Editing a minibinder against a cyanobacterial DUF4326 protein

The target was a DUF4326 domain-containing protein from Cyanophyceae.

Target sequence: MMKVLNGYVSGFGQEVGIYIGRAGKGKAGSVLANPFHIGKDGNRSEVIAKYRVWLWKKMQEKDPQVLTELRRIHAEQANVICFCSPQPCHGDVVLKAAKWLAEQ

Starting binder sequence: GKSKLEEFYEFLKKLYGEDKEVMALGKKFIKIIKEDKELRKKLLEIEDDESIAKIGQEYPDKQAVFYIIGQVSEYYDDFLDKELKEMVKELQ

In silico complex, binder last:
């Protein structure tokens, strides 16, 4: 459990997970969605680094929606769903943050 | 001029050109989209994220297509509704 799943490959539906992507066709966006874009905001590594800083700031500010979702991910031992797996993405950052938050 | 598929490949290079793994999947995407008429028909019928996932599950040997769709859709909001379908329609 607690893996990053690709929604289009592992399937929405039978593979249990918490969606962490942007608003899409038929899906509300997550408060954990990555606000940074490859190209506009840098390459993949730079975008992930920006997301890491952004998420840390949300946690330090005690953003209630962000904290609630991170705690839910850990409490449920949930997988998270995005579209970039198996390539590195913000999902890797989310899982590390959820584990860290549970240890505080 | 360039076909929409060629334009998409150049776009992919602009975003992911330094990522050898993504570019390899991109080349497979190009080849599969050109060659697989049945998959092209199904892609024209997509309506939402679940319909894409269902098609991906039906074509496990063509996963490069669905990985690339995911990579671009994560960063380009109109891809599914517009660019992908226009690309496929041009090849029909």
């Amino acid at each position: 459990m607690m893996k990053v799943l690709n929604g289009y490959v592992s399937g929405f539906g039978q593979e249990v997970g918490i969606y962490i992507g942007r608003a899409g066709k038929g899906k509300a966006g997550s408060v954990l969605a990555n606000p940074f874009h490859i190209g506009k905001d840098g390459n993949r590594s730079e975008v992930i680094a920006k997301y890491r800083v952004w998420l840390w700031k949300k946690m330090q500010e005690k953003d209630p929606q962000v904290l609630t979702e991170l705690r839910r991910i850990h409490a449920e031992q949930a997988n998270v769903i995005c579209f970039c797996s198996p390539q590195p993405c913000h999902g890797d950052v989310v899982l590390k943050a959820a584990k860290w938050l549970a240890e505080q | 001029g360039k076909s929409k598929l060629e334009e998409f490949y150049e776009f992919l290079k602009k975003l992911y050109g330094e990522d050898k793994e993504v570019m390899a999947l991109g080349k497979k995407f190009i080849k599969i989209i050109k060659e697989d008429k049945e998959l092209r028909k199904k892609l024209l019928e997509i309506e939402d994220d679940e319909s894409i996932a269902k098609i991906g599950q039906e074509y496990p040997d063509k996963q490069a297509v669905f990985y690339i769709i995911g990579q671009v859709s994560e960063y380009y909001d109109d891809f599914l509704d517009k660019e992908l379908k226009e690309m496929v329609k041009e090849l029909q």

All structures and changes in binding described here were predicted by computation, not measured.

Step 1. V22A+D49L left predicted affinity about the same. In binder helix 2, the smaller Ala22 only grazed target Gln87. In helix 4, Leu49 still lay against target Tyr8 and Phe12 and reached Gly24, but lacked Asp49's hydrogen bonds to Tyr8 and the Lys25 backbone. The binder also lost its polar links to target Arg44 while gaining contact around Pro86 and Gln87. Gains and losses may have cancelled, and the starting design remained the parent sequence.

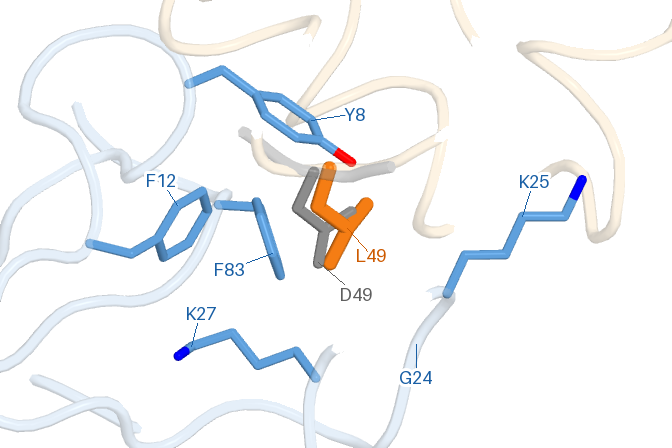
D49L beside target Tyr8, Phe12, Gly24 and Lys25, with the old side chain gray, the new one orange and target residues blue. Dashes in these pictures mark polar contacts in a single prediction; the text goes by what most predictions agree on, which may be fewer bonds.

Step 2. V22A+F66L ranked worse and was discarded. The variant could not be placed reliably on the target, so its contacts were unknown. Phe66, in binder helix 5, had only brushed target Tyr8 and Val9. Since V22A had been tolerated in step 1, suspicion fell on F66L, perhaps because the ring supported the binder's own fold.

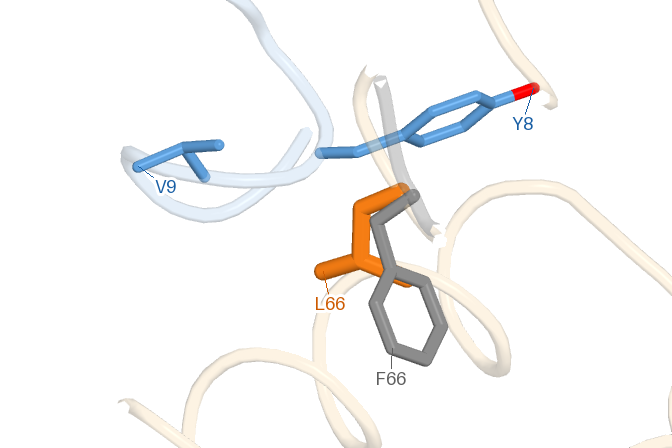
F66L near target Tyr8 and Val9.

Step 3. A53R+Q71L was predicted to weaken binding, gave no dependable complex and was dropped. Ala53, in binder helix 4, lay near target Tyr8 and Phe12, where a long, charged arginine might not have fitted. Gln71, in helix 5, had hydrogen-bonded to target Arg44 and the Cys84 backbone, which a leucine side chain cannot do.

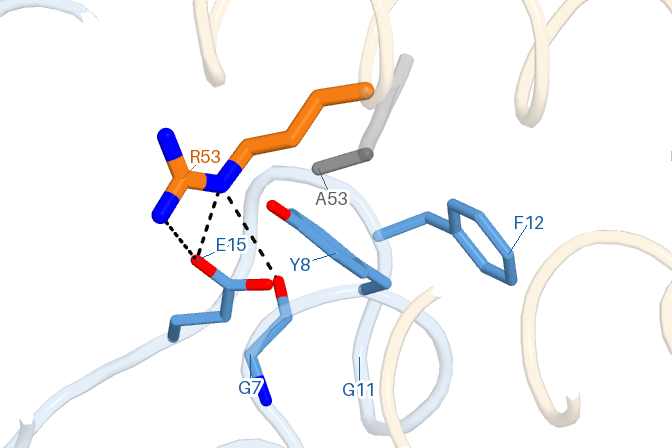
A53R near target Gly7, Tyr8, Gly11 and Phe12.

Step 4. With D19Y+E50P, predicted affinity decreased sharply, and the binding arrangement became uncertain. Tyrosine removed the charge with which the binder's loop residue Asp19 had paired with target Arg44. Glu50 had made little contact with the target, but proline lacks a backbone NH and may have disturbed binder helix 4. Neither edit was kept.

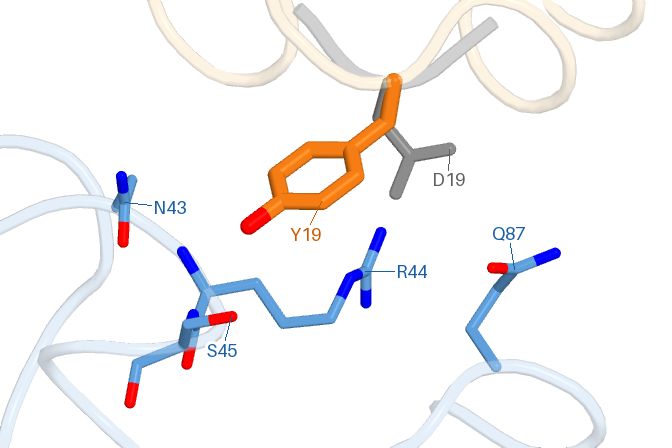
D19Y near target Asn43, Arg44 and Gln87, with the variant laid onto the earlier design's pose.

Step 5. G56L+Y67I was predicted to be harmful and was set aside, again without a reliable model of the complex. Leucine added bulk in binder helix 4, where Gly56 lay close to target Tyr8. Isoleucine replaced a helix 5 ring that had covered target Asn6, Val9, Ser85 and Pro86. Either crowding or lost coverage could have been responsible.

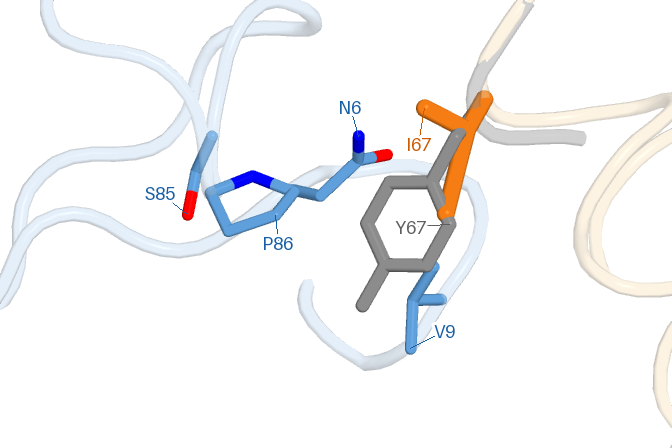
Y67I beside target Asn6, Val9, Ser85 and Pro86.

Step 6. With D49H+Q71N, the modelled interface improved. Binder His49 preserved the aspartate's hydrogen bonds to target Tyr8 and the Lys25 backbone, and extended its packing from Tyr8 and Phe12 to Lys25, Lys27 and Phe83. A ring that also forms hydrogen bonds plausibly suited this partly aromatic, partly polar site. The shorter Asn71 still bonded to target Arg44 and now rested against Cys84. The pair, whose effects could not be separated, entered the parent sequence.

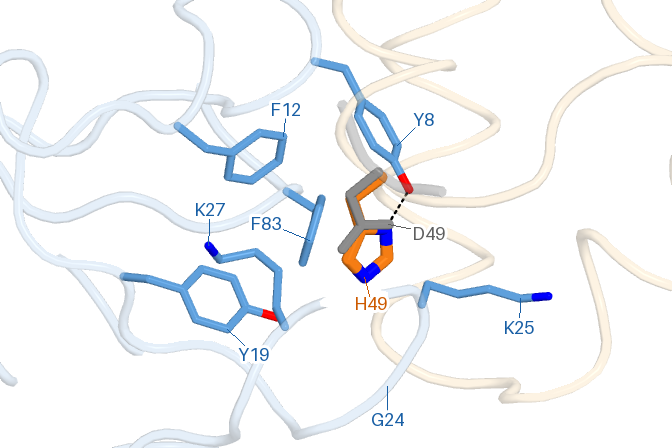
D49H among target Tyr8, Phe12, Lys25, Lys27 and Phe83.

Step 7. Y67F decreased predicted affinity and was not retained. Binder Phe67 still touched target Val9, Ser85 and Pro86, but no longer reached Asn6. The hydroxyl therefore appeared useful on a ring in this setting, although it had shown no hydrogen bond to the target.

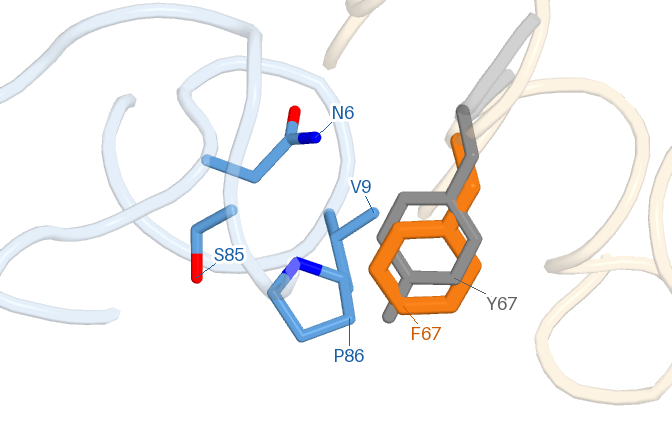
Y67F beside target Asn6, Val9, Ser85 and Pro86.

Step 8. Y16M+E50R ranked much worse, leaving the parent sequence unchanged. In binder helix 1, Tyr16 had rested on target Ile38, which the flexible methionine only skimmed. Arg50 largely gave up the glutamate's contact with target Phe12, and binder His49 lost touch with target Lys27. Besides the looser packing, a positive charge near that lysine may have been unfavorable.

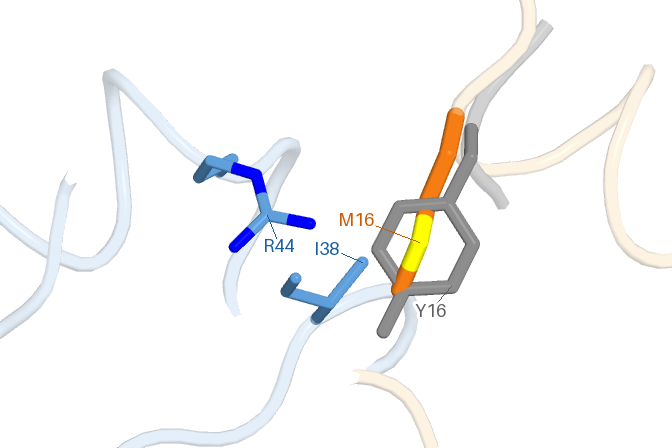
Y16M near target Ile38 and Arg44.

Step 9. L15I+Y75D was predicted to strengthen binding. In binder helix 1, Ile15 kept the leucine's contact with target Ile38 and added Gly39. In helix 5, Asp75 stayed against target His37 and Ile38 and gained a hydrogen bond to the Ile38 backbone, although binder positions 71 and 75 both lost packing with Cys84. A short polar group seemed well matched to this loop's exposed backbone. Both edits were carried forward.

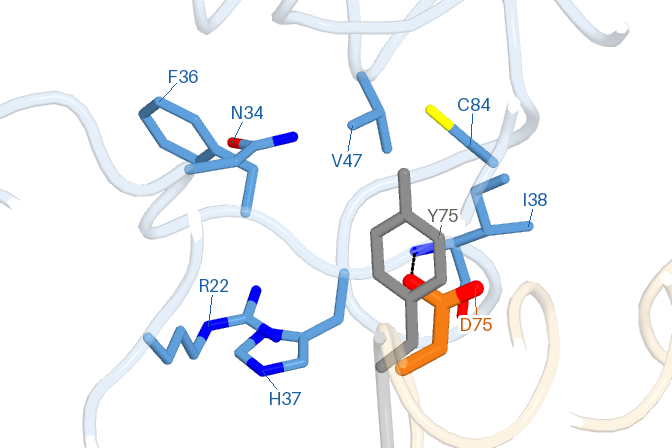
Y75D near target His37, Ile38 and Cys84.

Step 10. Under H49E+E74D, the modelled interface deteriorated badly. Binder Glu49 touched only target Tyr8 and Lys25, without the histidine's hydrogen bonds or its reach to Phe12, Lys27 and Phe83. In helix 5, Asp74 kept a backbone hydrogen bond with target Arg22 and added a salt bridge to it, while binder Glu50 lost one with target Lys27. The new ion pair evidently did not offset the losses, and the variant was rejected.

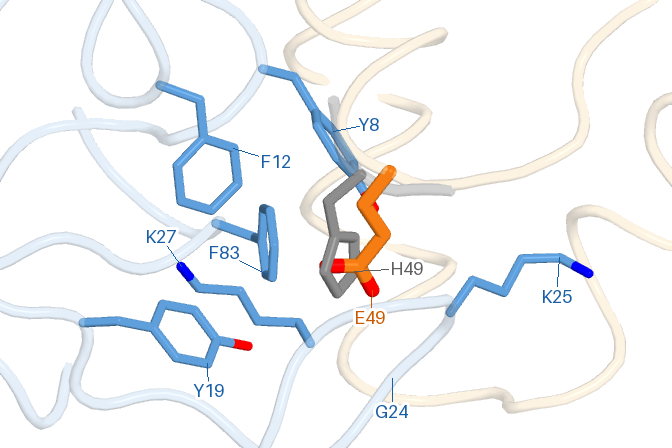
H49E among target Tyr8, Phe12, Lys25, Lys27 and Phe83.

Step 11. Q57M+D75N was predicted to be harmless but offered no gain, so it was not adopted. In binder helix 4, Met57 exchanged a hydrogen bond to the target's Phe12 backbone and contact with Gln14 for packing against Ser10 and Gly11. Binder Asn75 reproduced the aspartate's contacts, including the bond to the target's Ile38 backbone. This suggested that size and hydrogen bonding mattered more than charge at position 75.

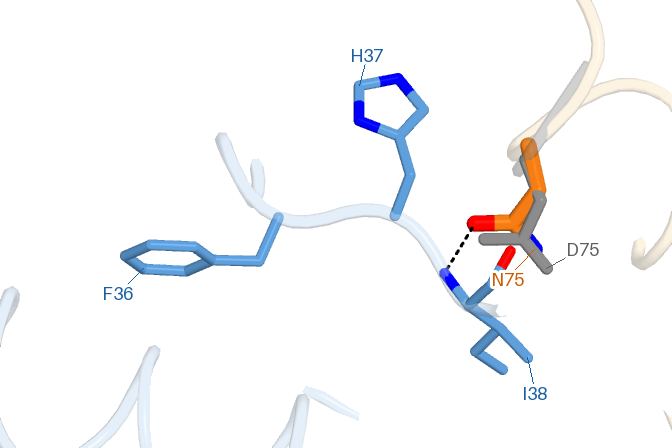
D75N beside target Phe36, His37 and Ile38.

Step 12. H49V+D75F greatly decreased predicted affinity and was discarded. Binder Val49 retained most of the histidine's packing and its backbone pairing with target Lys25, but lost the Tyr8 hydrogen bond and the Lys27 contact. Phe75 touched target Ile38 without bonding to its backbone or reaching His37, and binder Asn71 lost a backbone bond with target Phe83. Nonpolar contact appeared a poor substitute for these hydrogen bonds taken together.

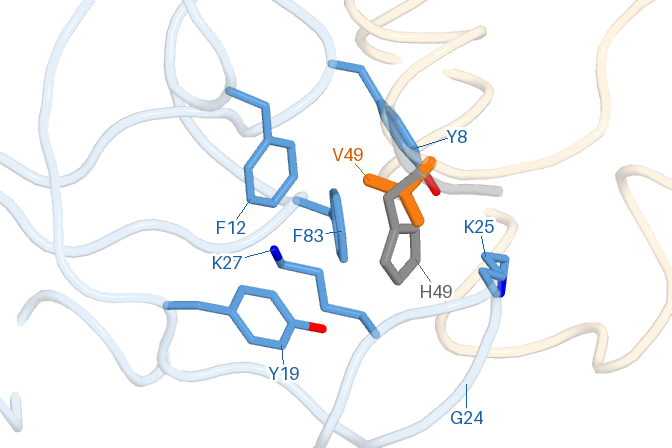
H49V among target Tyr8, Phe12, Lys25, Lys27 and Phe83.

Step 13. E21N was predicted to be helpful and joined the parent sequence. Glu21, in binder helix 2, had hydrogen-bonded to target Gln87, whereas the shorter, neutral asparagine scarcely reached it. Elsewhere, binder Asn71 regained contact with target Cys84, Gln57 moved its hydrogen bond from the target's Phe12 backbone to that of Ser10, and Glu50 lost its salt bridge to target Lys27. These mixed changes did not clearly explain the gain.

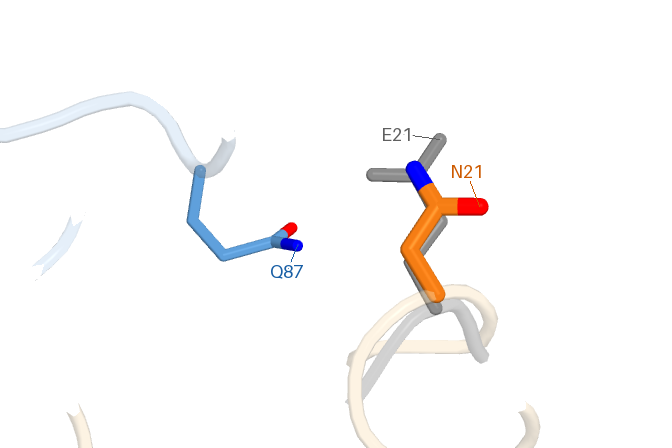
E21N near target Gln87.

Step 14. With E18D+Y67I, predicted affinity increased, and both edits were kept. In the loop after binder helix 1, Asp18 hydrogen-bonded to target Asn43, which the longer glutamate had hardly touched. Binder Ile67 retained only target Pro86 among the tyrosine's partners. The new bond may have outweighed that loss, but neither edit was tried alone. The tyrosine and its Asn6 contact were thus dispensable here despite step 7, and G56L became the likelier cause of the decline in step 5.

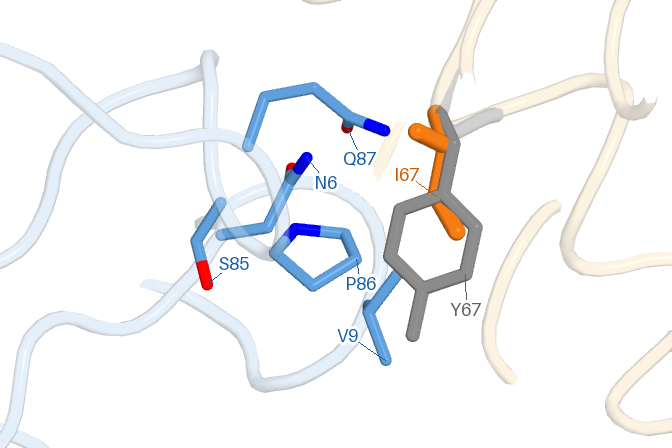
Y67I near target Asn6, Val9, Ser85, Pro86 and Gln87.

Step 15. Q63Y+E74D was predicted to weaken binding severely and was dropped. In binder helix 5, Gln63 had lain against target Val9, but tyrosine found no consistent partner. Asp74 kept the backbone bond with target Arg22 while losing the glutamate's contact with Cys84. E74D had now accompanied a large decline with different partner edits, which suggested, without proving, that the longer glutamate was needed.

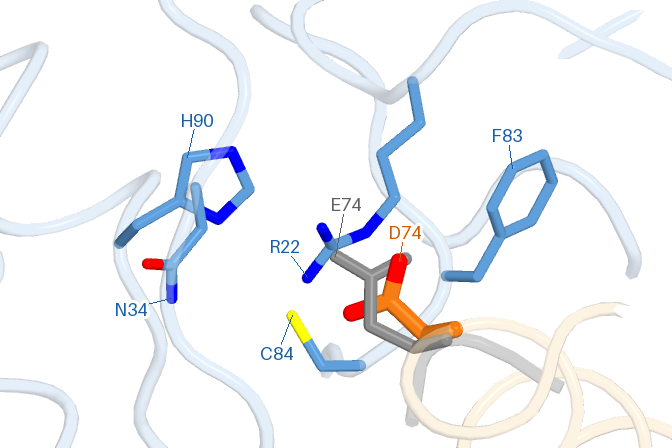
E74D near target Arg22, Phe83 and Cys84.

Step 16. D19V made no clear difference to predicted affinity, so the parent sequence kept Asp19. Valine replaced the salt bridge to target Arg44 with simple packing. Binder Asp18 and Asn71 lost their hydrogen bonds to target Asn43 and Arg44, respectively, but Asn71 found others with Gln87 and the Phe83 backbone. That rearrangement may have compensated. The salt bridge appeared replaceable, so its loss alone was unlikely to explain step 4.

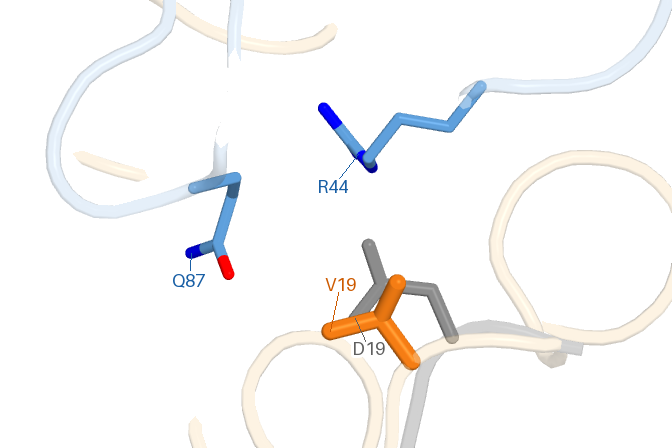
D19V near target Arg44 and Gln87.

Step 17. D18N+D48R ranked far worse and was rejected. Binder Asn18 failed to keep the hydrogen bond to target Asn43. In the loop before helix 4, Asp48 had rested against target Lys25, whereas arginine made only glancing contact, possibly through repulsion between like charges. Binder Glu50 also lost contact with target Phe12, and a new bond from His49 to the target's Gly24 backbone did not make up the difference.

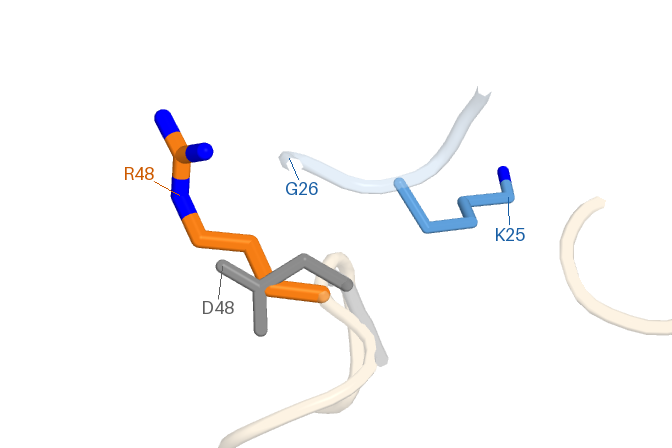
D48R near target Lys25 and Gly26.

The best design came from step 14 and carried L15I+E18D+E21N+D49H+Y67I+Q71N+Y75D. It ranked far better than the starting design, and its interface was predicted with confidence.

Final binder sequence: GKSKLEEFYEFLKKIYGDDKNVMALGKKFIKIIKEDKELRKKLLEIEDHESIAKIGQEYPDKQAVFIIIGNVSEDYDDFLDKELKEMVKELQ

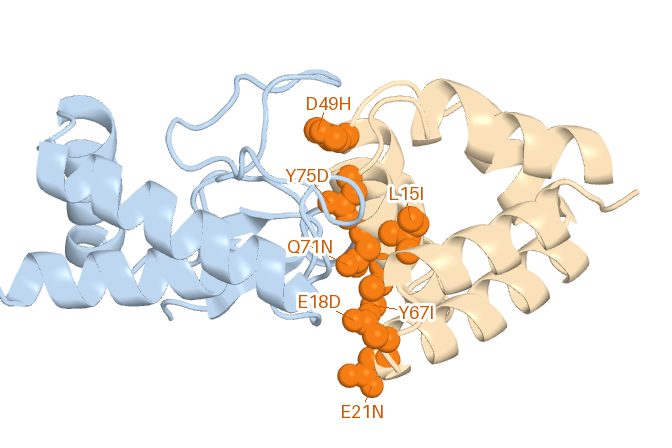
The final complex, with the target pale blue, the binder pale orange and side chains that differ from the start as orange spheres.

For this target, the predictions favored histidine at binder position 49, where it combined hydrogen bonding with broad packing around target Tyr8, Phe12 and Phe83. Binder Ile52, Ala53 and Ile69 supplied nonpolar contact with Tyr8 or Phe12. The nearby target lysines, Lys25 and Lys27, appeared to suit acidic neighbors, supplied by binder Asp48, Glu50 and Asp81.

Around target Ile38, the favored arrangement was hydrophobic cover from binder Ile15 and Tyr16, with a short polar residue, aspartate or asparagine, at 75 to bond with the backbone. Binder Asp18 engaged target Asn43, Asn71 linked Arg44 with Phe83 and Cys84, and Glu74 spanned Arg22 and Cys84. Asparagine was preferred to glutamate at binder position 21, while 19 tolerated valine and 57 methionine.

The predictions argued against arginine at binder positions 48 and 50, proline at 50, added bulk at 53, 56 and 63, aspartate at 74, and replacements that gave up hydrogen bonds at 49, 71 and 75. These cautions rested on paired edits and were less certain individually. Phenylalanine in place of Tyr67 was unfavorable on its own, although isoleucine served there in the best design.